Mutating an antibody Fv against a Marinifilaceae thioredoxin

The target was a thioredoxin from Marinifilaceae, a member of a family of small redox proteins. Its site combined two helices, neighbouring strands and their connecting loops.

Target sequence: MRKIESAQELDNLLKEDKAIMLDFYADTCPPCQALMPTIEKLAEEYKGKIDIQKVDVHKFPKLRTKYGIGSIPTLLFIKESEIVDKTVGVIAESALKEKLDNLLHA

Starting Fv: VH: QVQLVQSGAEVKKPGASVKVSCKASGYTFIWHYINWVRQAPGQGLEWMGEINAVNGIAYYDEKFQGRVTMTRDTSISTAYMELSRLRSDDTAVYYCARDPLVVPSGLDYWGQGTTVTVSS VL: DIQMTQSPSFLSASVGDRVTITCRASQSIGKQLAWYQQKPEKAPKRLIYKASKLQSGVPSRFSGSGSGTEFTLTISSLQPEDFATYYCQQSELLPLTFGQGTKLEIK

The two are predicted to dock like this:
Amino acid sequence: MRKIESAQELDNLLKEDKAIMLDFYADTCPPCQALMPTIEKLAEEYKGKIDIQKVDVHKFPKLRTKYGIGSIPTLLFIKESEIVDKTVGVIAESALKEKLDNLLHA
Amino acid sequence: QVQLVQSGAEVKKPGASVKVSCKASGYTFIWHYINWVRQAPGQGLEWMGEINAVNGIAYYDEKFQGRVTMTRDTSISTAYMELSRLRSDDTAVYYCARDPLVVPSGLDYWGQGTTVTVSS
Amino acid sequence: DIQMTQSPSFLSASVGDRVTITCRASQSIGKQLAWYQQKPEKAPKRLIYKASKLQSGVPSRFSGSGSGTEFTLTISSLQPEDFATYYCQQSELLPLTFGQGTKLEIK
Repeated sequence: MRKIESAQELDNLLKEDKAIMLDFYADTCPPCQALMPTIEKLAEEYKGKIDIQKVDVHKFPKLRTKYGIGSIPTLLFIKESEIVDKTVGVIAESALKEKLDNLLHA
Repeated sequence: QVQLVQSGAEVKKPGASVKVSCKASGYTFIWHYINWVRQAPGQGLEWMGEINAVNGIAYYDEKFQGRVTMTRDTSISTAYMELSRLRSDDTAVYYCARDPLVVPSGLDYWGQGTTVTVSS
Repeated sequence: DIQMTQSPSFLSASVGDRVTITCRASQSIGKQLAWYQQKPEKAPKRLIYKASKLQSGVPSRFSGSGSGTEFTLTISSLQPEDFATYYCQQSELLPLTFGQGTKLEIK
């Protein structure tokens, strides 16, 4: 799963008309780390269909503020440059997969 | 369906303030900016500023800095614009309009407008 | 600030004509440009966004093109209901800025 390394990289990604999921996380966040294996598995499963990226909230505090990210992990589901869904906290693989399938068909 | 409904017309004297409301429905309020745009009689469109509905941070055009305050109440999906120290040249129709948060792409839905008349 | 300049400011044309309105930005805005139609005593209505994408419900006779600093709105076959004022607007950089407008009259 690819990690966002610059604000410009994220801006370029979001301008593309495709399905994107952003995982707002921190290395010091145990629930974020607990969710990571599930996200990595699904990132491989949805490769070429949904662009799944992670955003370090300590490296990008302005992005955290822009999207009103309070608790982490927070997942944003984006299609055609619009946010279509959001989850806060750890989510079961089956529930996350359902949201990813909905994103593809949005 | 997306709808932005503004408060009614106002008549004010110079030096007063006006506060216009903009109630949103038919979409997720927090995932858009609310912009305020005014149009004086016979004139073009003038952007006043925007507010990020999720975090409440506003950005004002320099010419209104110090006189305008933009706020929102997410519990009732409503944005507000307050303009103080009114002058006769503030007479205009004031519009609210939304712009996507992720990548701003222009003002896709507009309120009906609120006429503010400033006269002595 | 990014200045947006429209031309012409005023245009008179006949039903059935092809009409082109241009908009120039003082610096590159990529494709972050929208076109609006405003009829008398009505709020503006977005016609085109991202320079060339047609808003849902807008007739296909409207089209937009351009990138960078130069943009056009085209009406391929002018109809009586197209009498209006047209504005371009950049969405690349705050403050957001509008062109001065083009008033289109139908002969």

Numbering ran sequentially along each chain, not by an antibody scheme. Target L14, Y67, I78 and I83 formed a hydrophobic patch, bordered by charged K15, D17, K66, E80 and E82. All structures and binding outcomes here were computed predictions, not measurements.

Candidate 1 carried heavy-chain H to Y at position 32 and P to T at position 100, which were predicted to favor binding strongly over the starting design. In CDR-H1, H32 had only grazed target E82, whereas the longer tyrosine hydrogen-bonded to it. In CDR-H3, P100 had made no lasting contact, whereas threonine, a hydrogen-bond donor, bonded to the target S81 backbone. Light-chain E92 also gained a salt bridge to target K15, although heavy-chain W31 and L101 lost some packing. Either new hydrogen bond could have helped. This became the baseline.

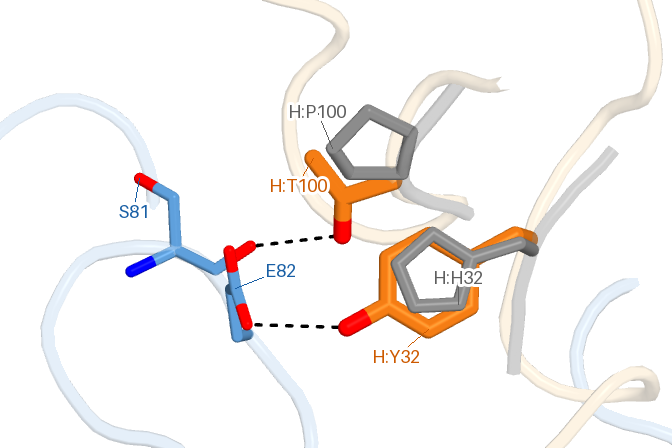
Heavy-chain P to T at position 100 and H to Y at position 32 by target S81 and E82, with old side chains gray, new ones orange and target residues blue. Here and below, any dashes link polar atoms that lie close in one sampled model; the text goes by what most predictions agree on, which may be fewer bonds.

Candidate 2 had heavy-chain N to H at position 52 and V to L at position 103, and the predicted binding call was much weaker than the baseline. Heavy-chain N52 had hydrogen-bonded to the target K66 backbone, and V103 had rested on target L14 and K15. Both replacements were bulkier, but no reliable pose emerged to show whether crowding was responsible.

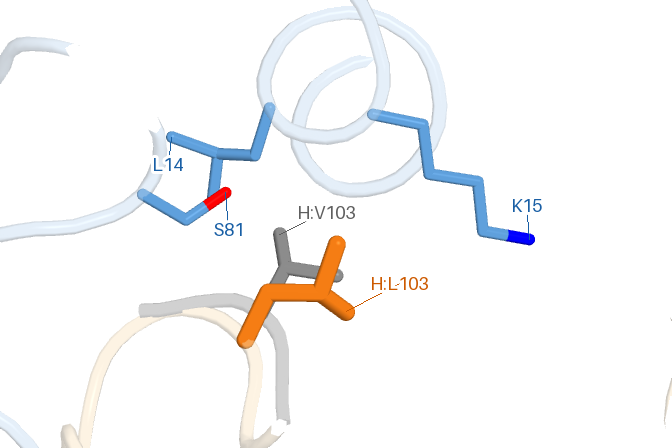
Heavy-chain V to L at position 103 by target L14, K15 and S81.

Introducing heavy-chain Y to E at position 33 and D to S at position 108 in candidate 3 sharply decreased predicted affinity. The tyrosine had brushed target K66, and the aspartate had sat near the like-charged target E82. Removing that repulsion looked sensible, but the complex could not be placed with confidence, leaving the loss unexplained.

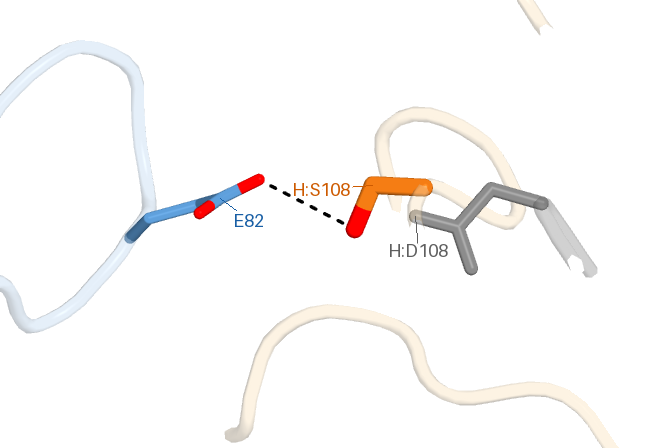
Heavy-chain D to S at position 108 by target E82.

Candidate 4, with heavy-chain W to V at position 31 and I to Y at position 57, was expected to bind far less avidly than the baseline. The tryptophan had lain against target I83, while the isoleucine had scarcely reached target T65. Losing the broad indole ring was a plausible cause, though the new pose was too uncertain to tell.

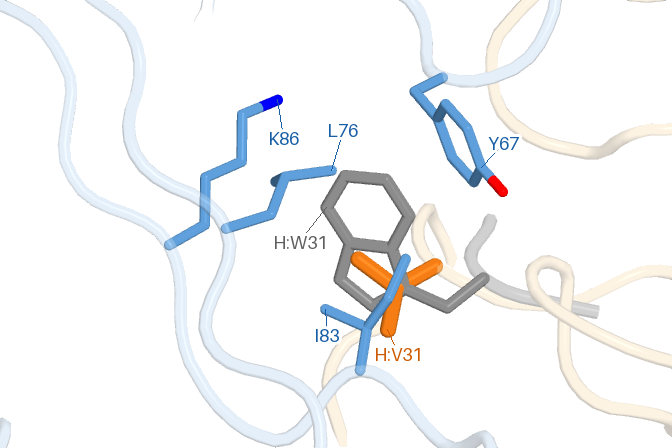
Heavy-chain W to V at position 31 by target Y67, L76, I83 and K86.

Once heavy-chain T to Y at position 100 and V to P at position 103 were made, candidate 5 was predicted to grip much more loosely. The threonine had bonded to the target S81 backbone, and the valine had covered target L14 and K15. A large ring and a proline may have distorted CDR-H3, but there was no dependable pose to inspect.

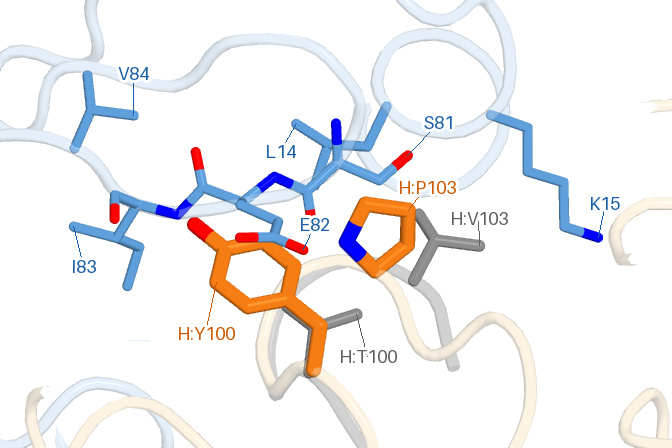
Heavy-chain V to P at position 103 and T to Y at position 100, overlaid on the baseline pose by target L14, K15, S81 and E82.

For candidate 6, with heavy-chain V to I at position 102 and light-chain K to Y at position 53, computed affinity declined steeply. Isoleucine kept valine's contacts with target L14, I78, S81, E82 and I83 and added Y67. Tyrosine replaced the lysine's salt bridge to target D17 with a hydrogen bond. The lost charge pair, extra bulk in the patch, or both could have been responsible.

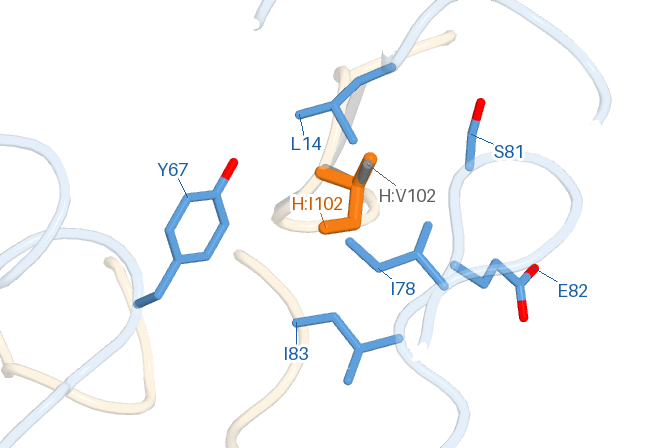
Heavy-chain V to I at position 102 by target L14, Y67, I78 and I83.

In candidate 7, heavy-chain Y to T at position 33 and S to I at position 105 favored predicted binding. Threonine gave up the tyrosine's marginal contact with target K66, while isoleucine reached target S81 where serine had made no stable contact. Heavy-chain T100 gained packing against target E82, and heavy-chain L101 traded a backbone hydrogen bond to target K66 for packing against Y67. Light-chain K50 gained a bond to the target K15 backbone. A closer fit around CDR-H3 may have helped, and both mutations entered the baseline.

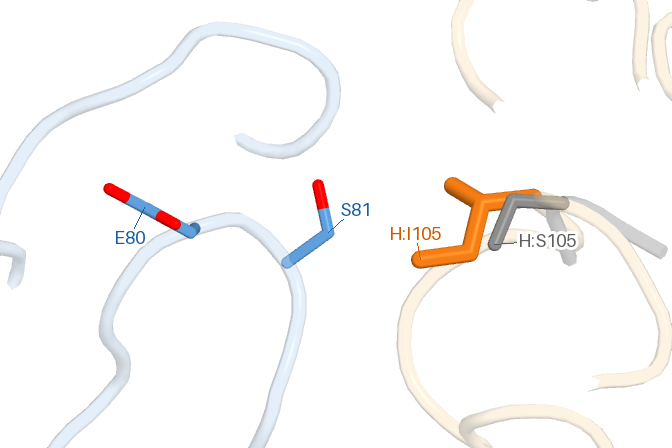
Heavy-chain S to I at position 105 by target E80 and S81.

Candidate 8 had heavy-chain Y to F at position 32 and N to R at position 55, and the computed call was greatly weakened binding. Phenylalanine still touched target E82 but lacked the hydroxyl that had bonded to it. Arginine stayed against target T65 without asparagine's bond to its backbone. The loss of either hydrogen bond might have explained the drop.

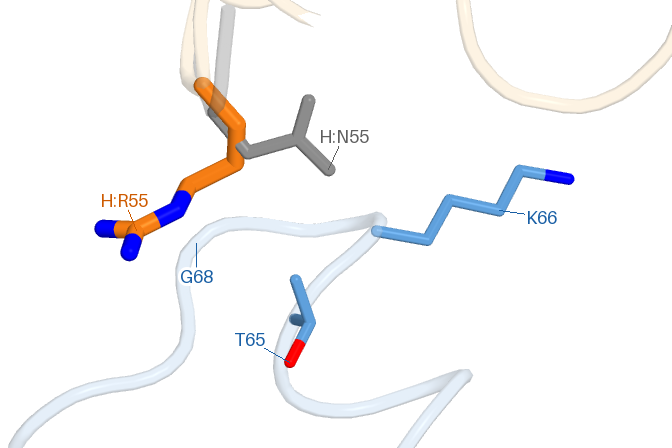
Heavy-chain N to R at position 55 by target T65, K66 and G68.

Introducing heavy-chain N to H at position 55 and V to L at position 102 greatly lowered the modelled affinity of candidate 9. Histidine preserved the bond to the target T65 backbone. Leucine reached target Y67 but lost valine's contacts with target S81 and E82 and its backbone hydrogen bond to target K66, suggesting that the longer side chain had shifted the loop.

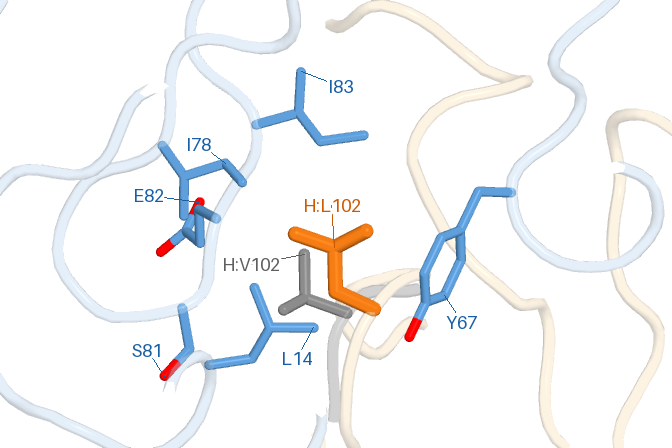
Heavy-chain V to L at position 102 by target L14, Y67, I78 and I83.

Candidate 10, with heavy-chain I to T at position 30 and light-chain Q to M at position 32, was expected to bind more avidly than the baseline. Neither heavy-chain residue engaged the target steadily, and methionine lay against target K15 as glutamine had. Heavy-chain I105 lost contact with target S81. Methionine may have suited the lysine's aliphatic stem, but the contacts did not explain the gain. Both mutations were carried forward.

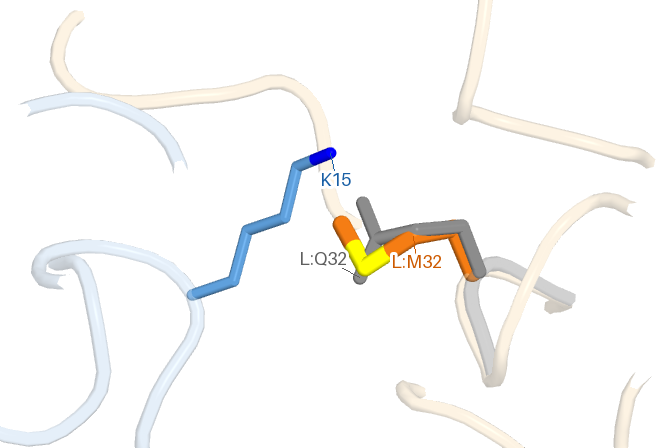
Light-chain Q to M at position 32 by target K15.

With heavy-chain N to Q at position 55 and light-chain M to K at position 32 in place, candidate 11 was predicted to hold the target far more loosely. Glutamine retained the bond to the target T65 backbone. The new lysine, however, put a positive charge beside target K15, and light-chain K50 lost its bond to that residue's backbone. Repulsion was a likely contributor.

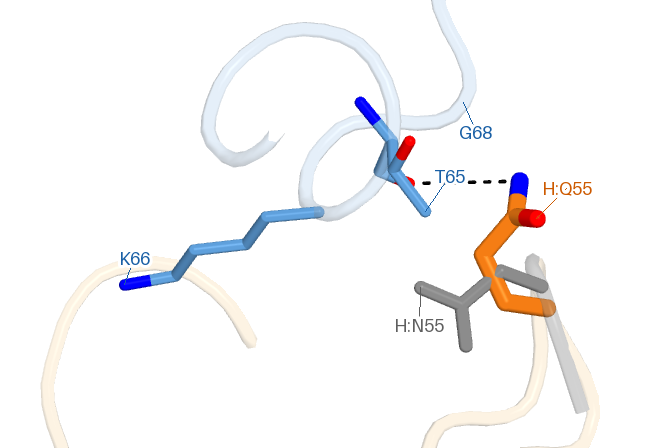
Heavy-chain N to Q at position 55 by target T65, K66 and G68.

For candidate 12, with heavy-chain V to T at position 102 and light-chain Y to R at position 49, predicted affinity held about steady. Threonine, shaped much like valine, kept the backbone bond to target K66, exchanged contacts with target E82 and I83 for Y67, and bonded to the target S81 backbone. The framework arginine turned a hydrogen bond to target E80 into a salt bridge. The cost of desolvating these groups may have offset the new interactions, and the baseline stayed unchanged.

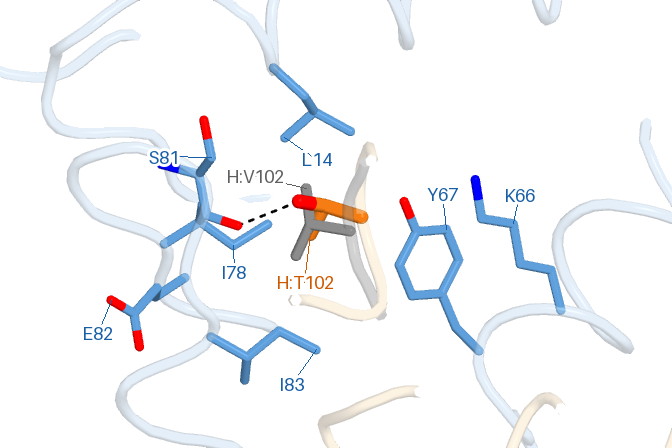
Heavy-chain V to T at position 102 by target L14, K66, Y67, I78 and S81.

In candidate 13, heavy-chain W to V at position 31 and L to V at position 101 strongly disfavored modelled binding. Tryptophan had spanned target I83, V84 and D85, whereas valine reached only I83. Heavy-chain V101 kept the leucine's contact with target Y67, but heavy-chain V102 lost target I78. The smaller side chains probably filled the interface less well.

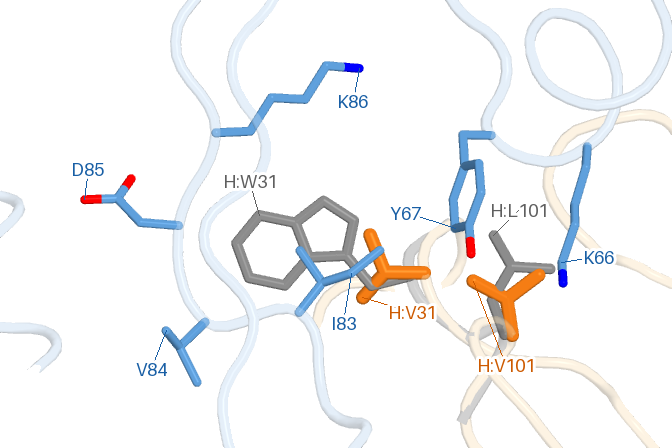
Heavy-chain W to V at position 31 and L to V at position 101 by target Y67, I83, V84 and D85.

Candidate 14 had heavy-chain V to Y at position 102 and light-chain E to Y at position 92, and the predicted call was far weaker binding. Heavy-chain Y102 lay against target Y67, L76 and I83, giving up L14, I78, S81, E82 and the backbone bond to K66. Light-chain Y92 only skimmed target K15, where glutamate had formed a salt bridge. Both the oversized ring and the missing charge were plausible causes.

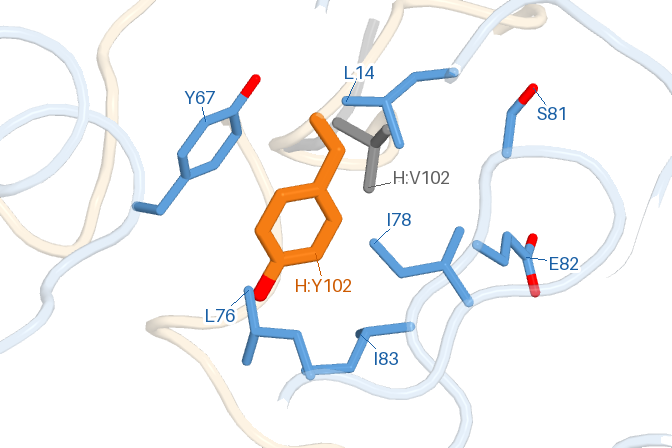
Heavy-chain V to Y at position 102 by target L14, Y67, L76, I78 and I83.

Introducing heavy-chain W to V at position 31 and light-chain Y to H at position 49 decreased the predicted affinity of candidate 15. Valine again kept target I83 but lost V84 and D85, and histidine dropped the tyrosine's hydrogen bond to target E80. Every candidate with heavy-chain V31 had fared worse, suggesting that the indole mattered, although that mutation was never tested alone.

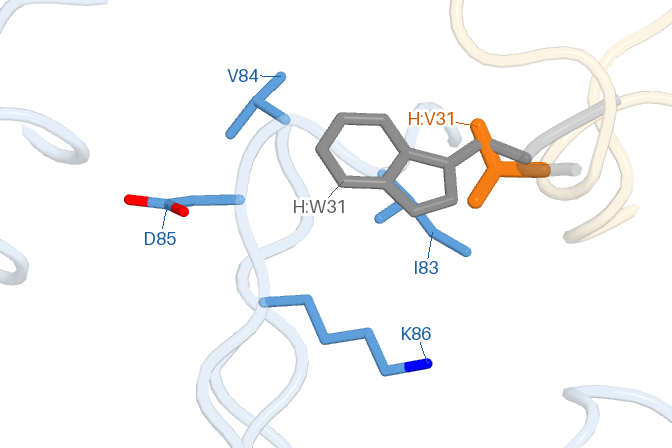
Heavy-chain W to V at position 31 by target I83, V84, D85 and K86.

Candidate 16, with heavy-chain I to R at position 57 and L to F at position 101, was expected to bind much less avidly. Arginine, like isoleucine, hardly met target T65. Phenylalanine added target K66 and I83 to the leucine's Y67 contact, but heavy-chain V102 lost target L14, I78 and E82. The ring appeared to gain contacts by displacing its neighbour.

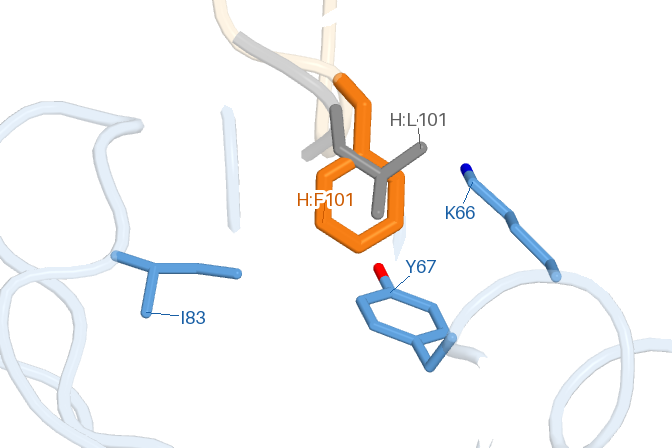
Heavy-chain L to F at position 101 by target K66, Y67 and I83.

Once heavy-chain L to Y at position 101 and V to F at position 102 were made, the modelled grip of candidate 17 was far looser. Tyrosine stayed against target Y67 and added a bond to its backbone. Phenylalanine gained target Y67 and L76 but left S81 and E82. Heavy-chain V54, N55 and T100 all lost packing, so the rings may have unsettled the surrounding loops.

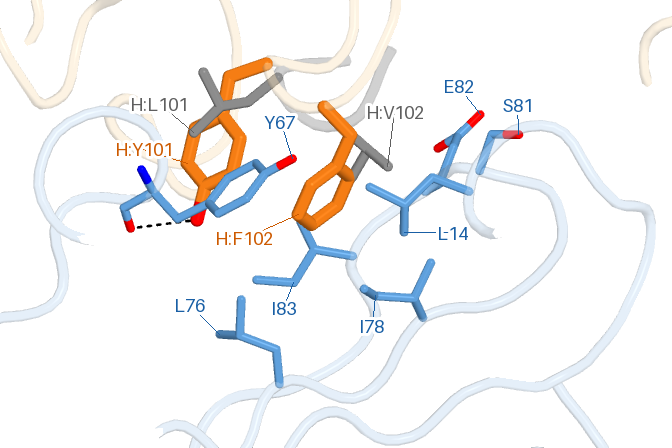
Heavy-chain V to F at position 102 and L to Y at position 101 by target L14, Y67, L76 and I83.

For candidate 18, with heavy-chain N to E at position 52 and light-chain E to Q at position 92, computed affinity declined. Heavy-chain E52 lost asparagine's bond to the target K66 backbone and formed no salt bridge in return. Light-chain Q92 reduced the salt bridge with target K15 to a hydrogen bond. A new bond from heavy-chain N55 to the target K66 backbone apparently did not compensate.

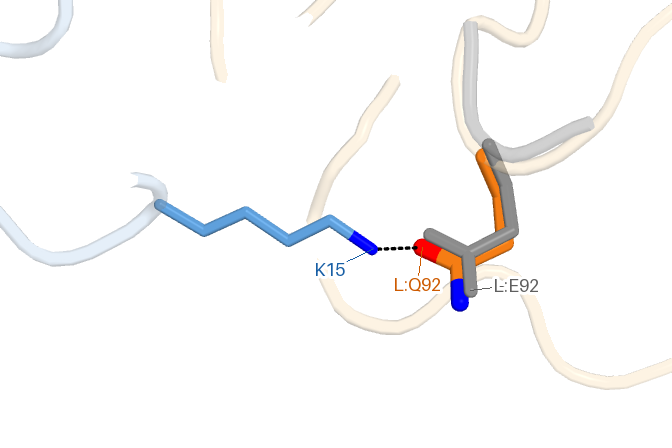
Light-chain E to Q at position 92 by target K15.

Candidate 10 was the best overall, with predicted binding far better than the start. It carried heavy-chain T30, Y32, T33, T100 and I105 with light-chain M32, and its interface was modelled with confidence.

Final Fv: VH: QVQLVQSGAEVKKPGASVKVSCKASGYTFTWYTINWVRQAPGQGLEWMGEINAVNGIAYYDEKFQGRVTMTRDTSISTAYMELSRLRSDDTAVYYCARDTLVVPIGLDYWGQGTTVTVSS VL: DIQMTQSPSFLSASVGDRVTITCRASQSIGKMLAWYQQKPEKAPKRLIYKASKLQSGVPSRFSGSGSGTEFTLTISSLQPEDFATYYCQQSELLPLTFGQGTKLEIK

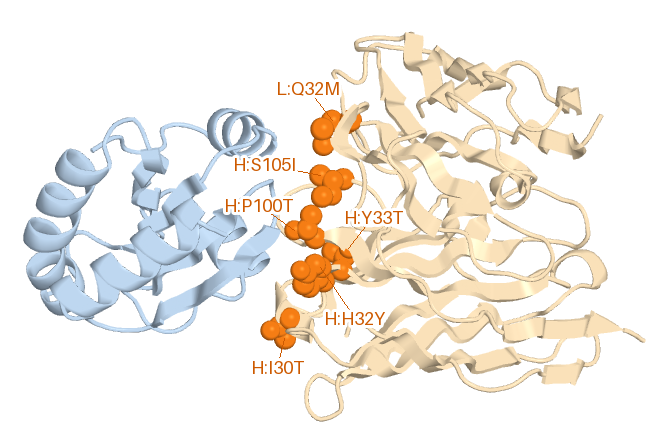
The final complex, with the target pale blue, the binder pale orange and side chains that differ from the start as orange spheres.

Because mutations came in pairs, the preferences at single positions remained inferences. The predictions favored a small, beta-branched residue at heavy-chain position 102 in the patch around target L14, I78 and I83, with valine retained and threonine apparently tolerated. Aliphatic heavy-chain L101 and V103 flanked it, V54 covered target Y67 and G68, and the broad heavy-chain W31 lay along target I83 to D85.

Around that core, the predictions favored hydrogen-bond donors: heavy-chain Y32 for target E82, and heavy-chain T100, N52 and N55 for the target backbone at S81, K66 and T65, respectively. They also favored complementary light-chain charges, with K50 and K53 facing target D17, and acidic E92 beside neutral M32 facing target K15. They disfavored candidates that enlarged heavy-chain positions 100 to 103, shrank heavy-chain W31, replaced either of those asparagines, removed a salt bridge or put positive charge beside target K15.